The target is a terminase from a viral metagenome, possibly a single domain of it.

Target sequence: MSWTVYQCLEREIANRQMSENDKIDILDAYKACIDTLETLYACIRALERCGLPEEDPEYKKLKDTWSKANDAHDIARDNFDAIDRRLVR

Starting minibinder sequence: MRERVERRIERRLGRITDPRARELLEILLDELDYYVPSGSEMIIDLFVDDAVWIVRRFIERGEE

Computed backbone of the complex, before any changes:
């Protein structure tokens, strides 16, 4: 997921019968997907690079951070999907 | 790695022939090395899942 994809989405919706608020809503929702995904990748990389056993308190802290990042990305995708479904109708 | 990831995406979506959806897929695959330099399976799985998710939206909405 990337800013180039964001530009493709921006181009895609420019030609549609949509209010400006609807265009803003779906683009903002996709930006949240980008932001949360980048955080999630960073969390996964931190876990994989840490070299710590699963029982280490620092490992457990990293895993908690990963879990929260995963939830945030899921929420962002669910929000995008809710907006997208509304506009398809 | 690129070809393996592409096959996993198309396995879930079907063969992608729409030019707009194909362009989007190529953009995502070009960025693959940036996100998955180490071949992490967790990151690959997430990348595939997100790619399927967003490309499907482009296919379903189609620009006609």
């Amino acid at each position: 997921m990337s800013w180039t994809v964001y530009q493709c989405l921006e181009r895609e919706i420019a030609n549609r019968q949509m209010s400006e608020n609807d265009k803003i809503d779906i683009l903002d929702a996709y930006k949240a997907c980008i932001d949360t995904l980048e955080t999630l990748y960073a969390c996964i990389r931190a876990l994989e690079r840490c070299g710590l056993p699963e029982e280490d308190p620092e490992y457990k802290k990293l895993k908690d951070t990963w879990s929260k990042a995963n939830d945030a990305h899921d929420i962002a995708r669910d929000n995008f999907d809710a907006i997208d479904r509304r506009l398809v109708r | 790695m690129r070809e393996r990831v592409e096959r996993r995406i198309e396995r879930r979506l079907g063969r992608i022939t729409d030019p707009r959806a194909r362009e989007l897929l190529e953009i995502l695959l070009d960025e693959l090395d940036y996100y998955v330099p180490s071949g992490s399976e967790m990151i690959i799985d997430l990348f595939v899942d997100d790619a399927v998710w967003i490309v499907r939206r482009f296919i379903e909405r189609g620009e006609e």

Every structure and binding effect described here is a computer prediction, not a measurement.

We begin with I43->A in the binder's third helix, and predicted affinity increases. Isoleucine rests against target Y41 and I44. Alanine keeps only Y41, while binder L46 takes over the contact with target I44, so the smaller side chain may let the helix settle more closely. This variant becomes the template, the best design so far, on which we build.

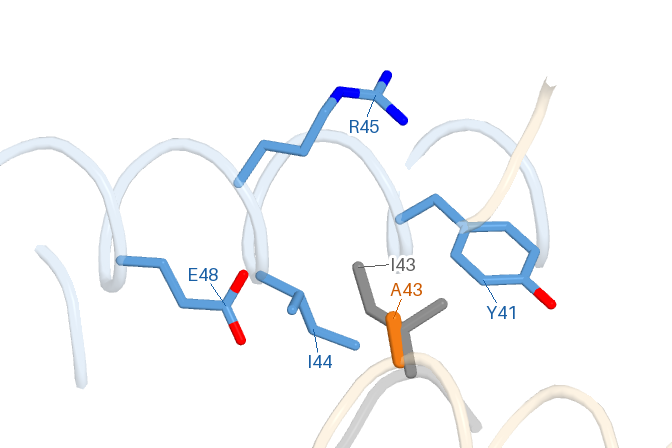
I43->A beside target Y41, I44, R45 and E48, with the old side chain gray, the new one orange and target residues blue. In every panel, a dashed line is a polar contact in that particular model; the description keeps to bonds found in a majority of the models.

Next, S38->D in a binder loop leaves predicted affinity about the same. Serine has no lasting partner, and aspartate brings a negative charge near target E48, apparently at little cost. We keep serine.

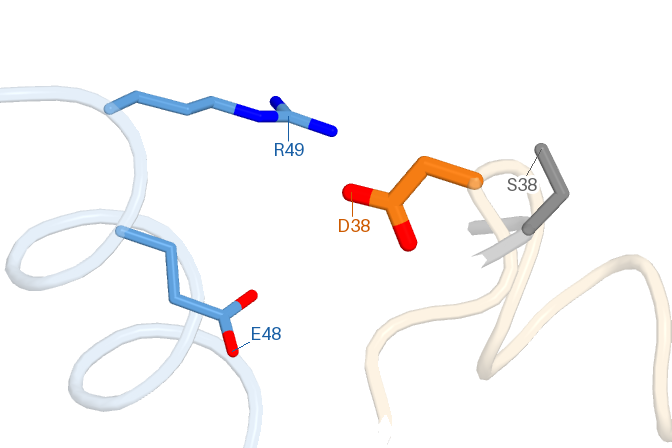
S38->D with target E48 and R49.

With L46->M in the third helix, the design is predicted to bind more weakly. Leucine fills a hydrophobic patch formed by target L37, L40, Y41 and I44. Methionine holds the first three but loses I44, which suggests that the branched shape fits better than a flexible, linear one. Leucine stays.

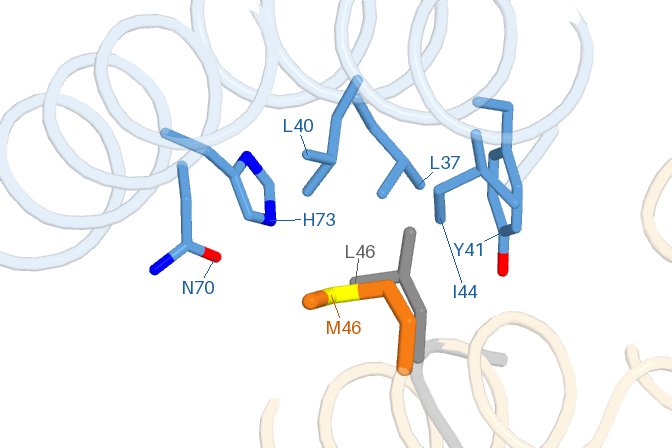
L46->M among target L37, L40, Y41 and I44.

At the same position, L46->G is expected to give a far weaker binder. With no side chain, glycine abandons the patch and only grazes target Y41, and binder A43 loses its hold on that ring. Glycine may also loosen the helix. The template is unchanged.

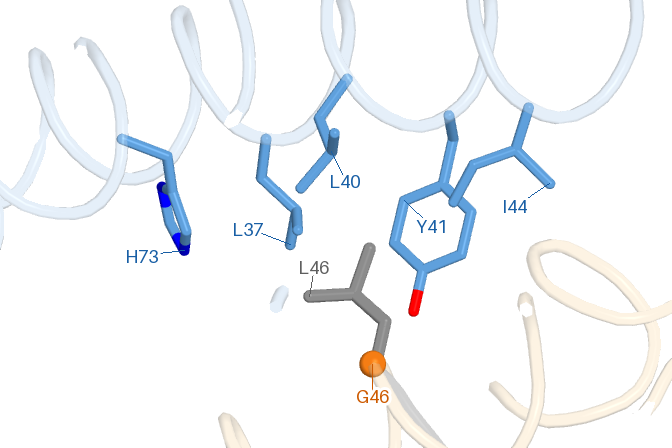
L46->G with target L37, L40, Y41, I44 and H73.

Moving to the second helix, I27->V makes little difference to predicted affinity. Both side chains lie against target T4, so isoleucine's extra carbon seems dispensable. The substitution is not carried forward.

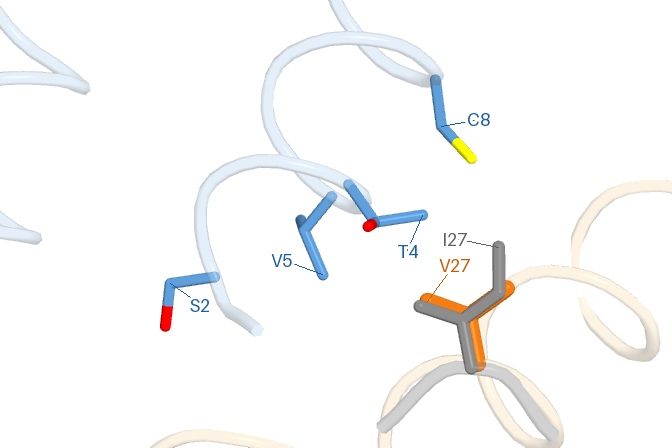
I27->V near target S2, T4, V5 and C8.

One turn along, E31->Q is predicted to bind about as tightly as the template. Glutamate hydrogen-bonds to target S2, and glutamine bonds to the backbone of that same residue. The charge appears unimportant here, and we stay with glutamate.

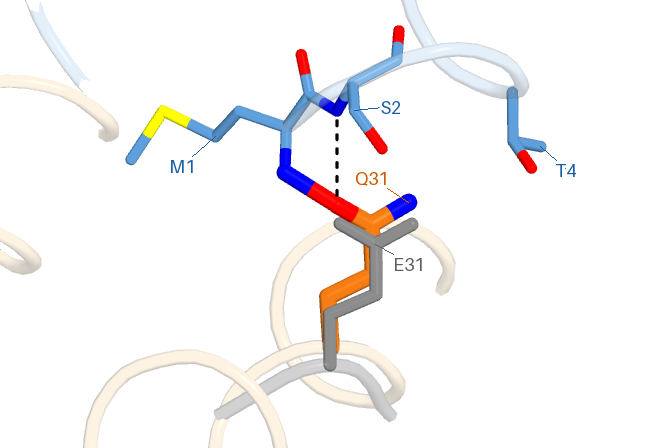
E31->Q with target M1, S2 and T4.

The next step pairs F47->L with I54->L in the third helix, and predicted affinity decreases. Position 47 only brushes target Y41 either way. Position 54 shifts from target Y30 to V5, while binder W53 loses target Y30 and binder L28 loses target V5. That reshuffling may be the cost, but we cannot separate the two substitutions, and neither is kept.

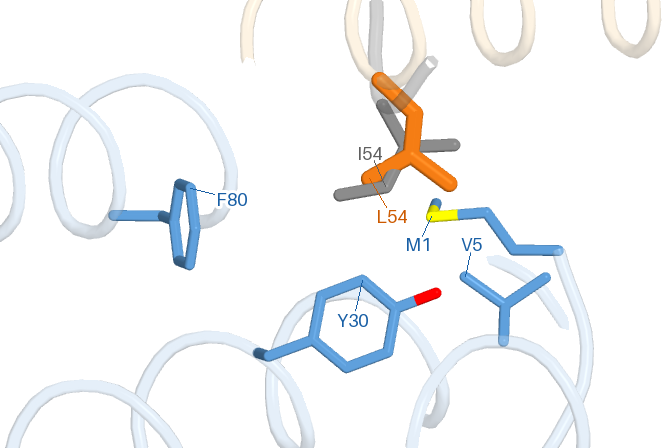
I54->L among target M1, V5, Y30 and F80.

Together, R20->T in the second helix and E64->Q at the C-terminus are expected to enhance affinity. Threonine gives up arginine's salt bridge to target E12 and finds no stable partner, while position 64 still just skims target V88. Binder R57, however, trades its salt bridge with target D81 for bridges to E12 and D84. Perhaps removing one arginine frees target E12 for the other, though neither substitution can be credited alone. Both enter the template.

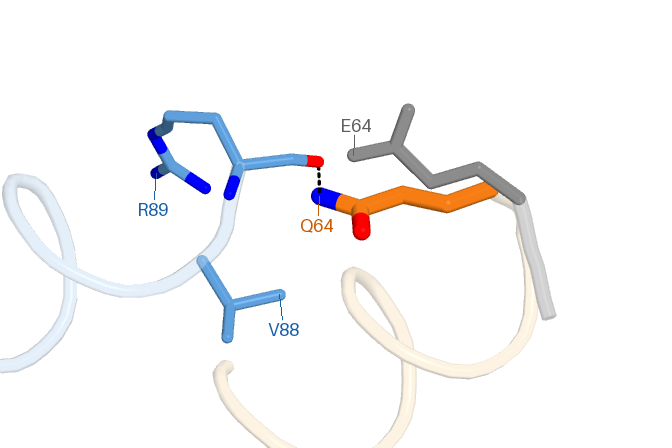
E64->Q near target V88 and R89.

Now we combine L28->I in the second helix with R61->H in the third, and predicted affinity holds steady. Position 28 still touches target V5. Histidine replaces the salt bridge to target D84 with a hydrogen bond and packing, and removes a positive charge close to target R16 and R89. Those effects may cancel, and the template stands.

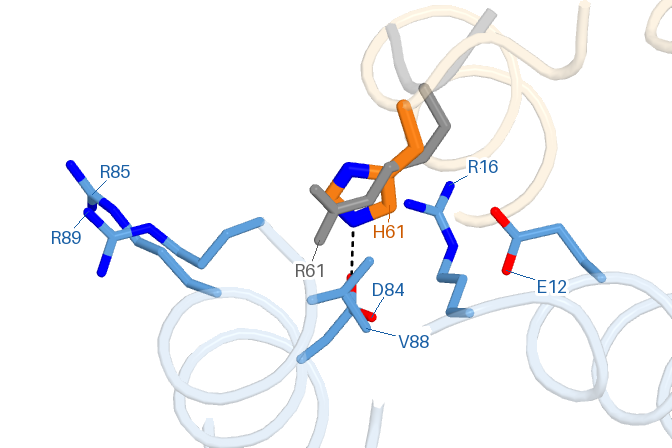
R61->H with target R16, D84, V88 and R89.

D50->L, in the middle of the third helix, is expected to reduce affinity sharply. Aspartate makes a hydrogen bond to target H73 and a salt bridge to target R77. Leucine preserves packing with target M1 and L37 but can make neither polar interaction, which probably explains the drop. We keep aspartate.

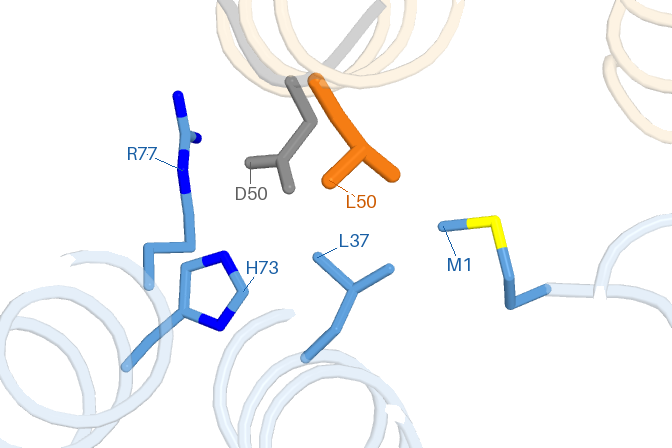
D50->L among target M1, L37, H73 and R77.

A43->I restores the starting residue, and the design is predicted to bind far more weakly. Isoleucine again reaches target I44 as well as Y41, and binder L46 loses its own contact with target I44. This mirrors the first step and supports the idea of crowding, so alanine remains.

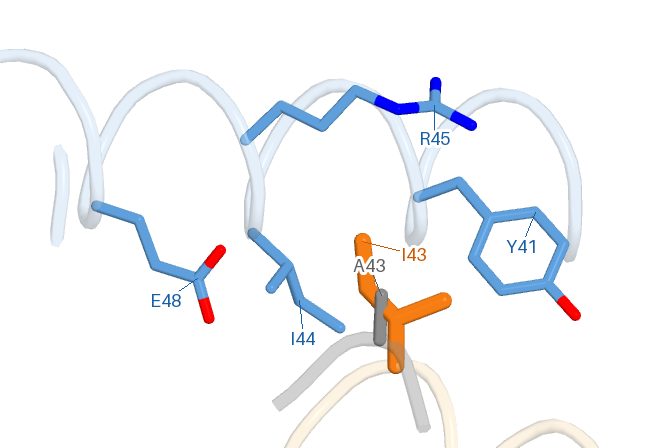
A43->I beside target Y41, I44, R45 and E48.

With D33->P in the second helix, predicted affinity decreases steeply. Neither residue makes a persistent contact with the target, so direct contacts do not explain this. Proline lacks the backbone hydrogen-bond donor a helix needs and probably distorts the binder itself. It is discarded.

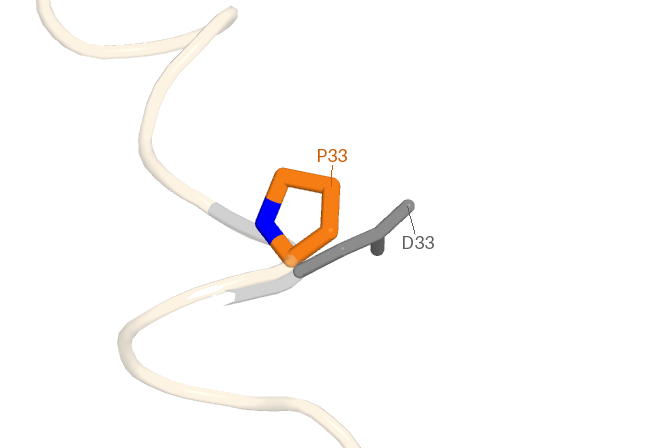
D33->P, with no target residue close enough to be drawn.

Back in the third helix, the A43->L variant is expected to be a much weaker binder. Like isoleucine, leucine adds a contact with target I44 at the expense of binder L46. Since the two are branched differently, the trouble seems to be bulk. The template keeps alanine.

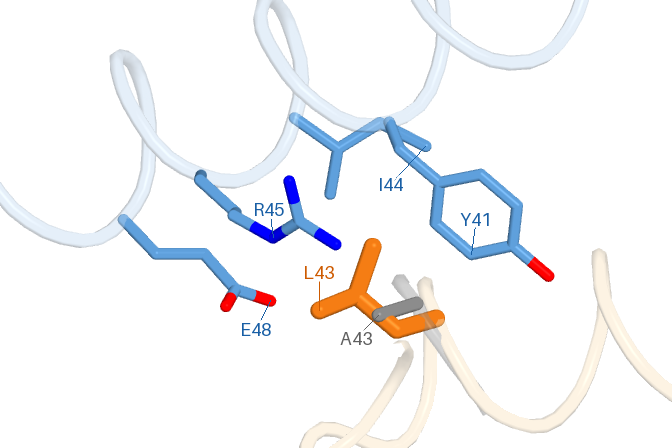
A43->L with target Y41, I44, R45 and E48.

After L24->V in the second helix, the design is predicted to bind more tightly. Leucine touches target V5, whereas valine touches both V5 and C8. Its neighbours gain too, with binder E23 meeting target C8 and binder I27 meeting target V5. A shorter side chain plausibly lets this helix sit more snugly. Valine joins the template.

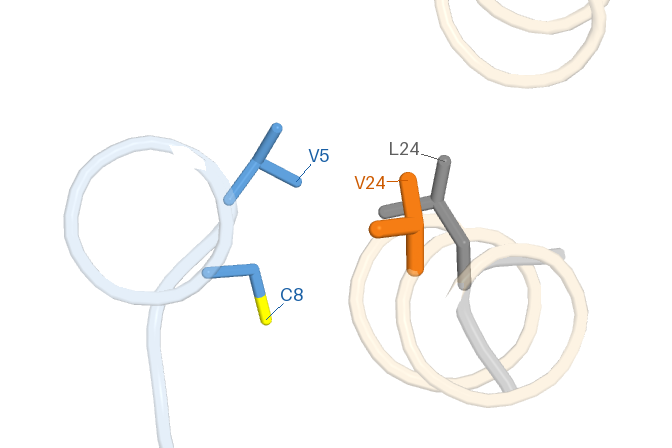
L24->V against target V5 and C8.

Then comes D50->A, which is expected to reduce affinity greatly. Alanine still touches target L37, but the bonds to target H73 and R77 are gone. With a small and a large nonpolar residue both faring poorly, the missing carboxylate is the likely cause. Aspartate stays.

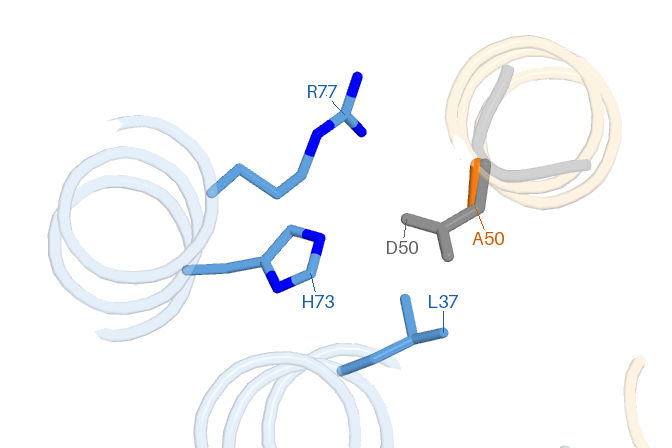
D50->A with target L37, H73 and R77.

When W53->K and R61->K are made together in the third helix, predicted affinity decreases. Tryptophan spreads across target Y30, C33, R77, F80 and D81, and hydrogen-bonds to D81. Lysine retains only target R77, placing one positive charge beside another. At position 61, lysine exchanges the bonds to target R16 and D84 for contact with V88. Losing the large ring may matter most, but this step cannot show that, and both substitutions are dropped.

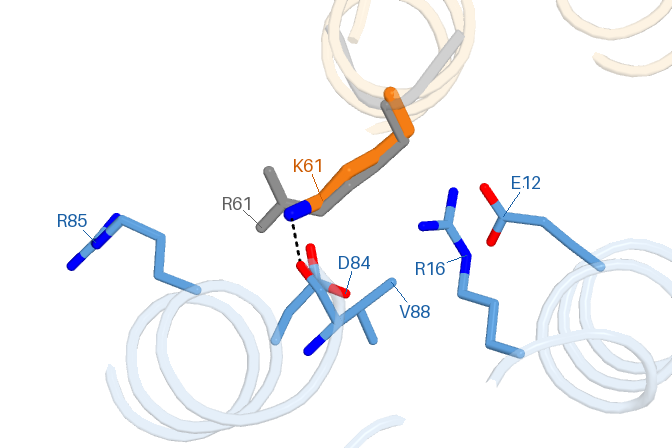
R61->K near target R16, D84, R85 and V88.

The variant carrying I54->V and Q64->H is predicted to bind more weakly. Isoleucine spans target Y30 and F80, while the shorter valine reaches only Y30. Position 64 hardly meets target R16 before or after. Thinner packing against the aromatic rings is a reasonable explanation, though the pairing leaves it uncertain. Neither is adopted.

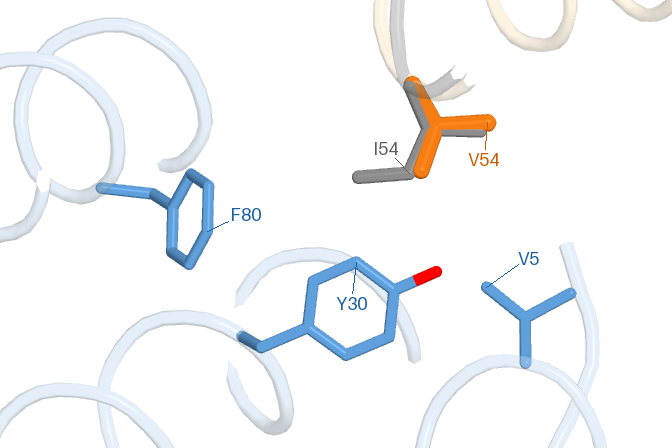
I54->V among target V5, Y30 and F80.

Combining A43->W with F47->M is expected to give a far weaker binder. Tryptophan extends beyond target Y41 to I44, R45 and E48, with a hydrogen bond to E48, while position 47 stays at the fringe of target Y41. Meanwhile, binder S40 loses its hydrogen bond to target E48, and binder Y35 loses target E38. The result fits crowding at position 43, although methionine may contribute. The template does not change.

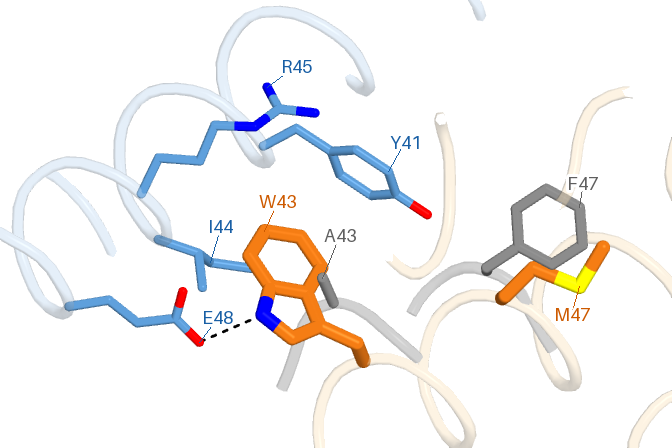
A43->W and F47->M with target Y41, I44, R45 and E48.

The best design overall therefore carries R20->T, L24->V, I43->A and E64->Q. It is predicted to bind far more tightly than the start, and its interface is modelled with confidence.

Final sequence: MRERVERRIERRLGRITDPTAREVLEILLDELDYYVPSGSEMAIDLFVDDAVWIVRRFIERGEQ

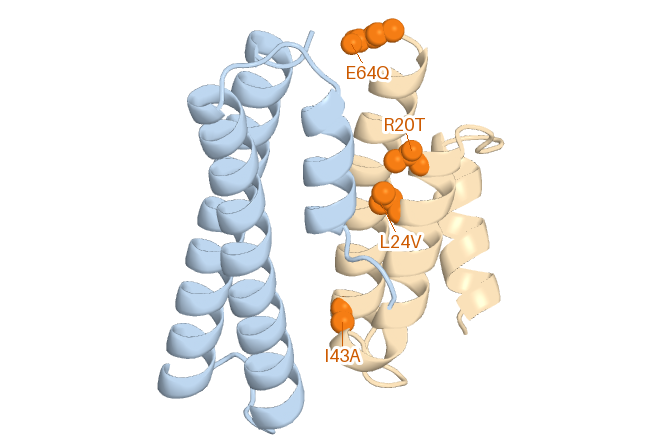
The whole final complex, with the target pale blue, the binder pale orange and side chains that differ from the start as orange spheres.

So what does this target want? The predictions favor an interface carried largely by the binder's third helix. They prefer leucine at 46 for the hydrophobic patch of target L37, L40, Y41 and I44, and aspartate at 50 for target H73 and R77. On the less certain evidence of paired substitutions, they also favor tryptophan at 53 and isoleucine at 54 against target Y30 and F80. Around this core, binder E23, D49, R57 and R61 form modelled salt bridges.

At two positions, the predictions favor a smaller nonpolar side chain: alanine at 43, beside target Y41, and valine at 24, against target V5 and C8. They also favor threonine at 20 and glutamine at 64 as a pair, and tolerate the modest changes tried at 27, 31 and 38. What they disfavor most is bulk at 43, even when it adds contacts, a nonpolar residue at 50, glycine at 46 and proline at 33 within the second helix.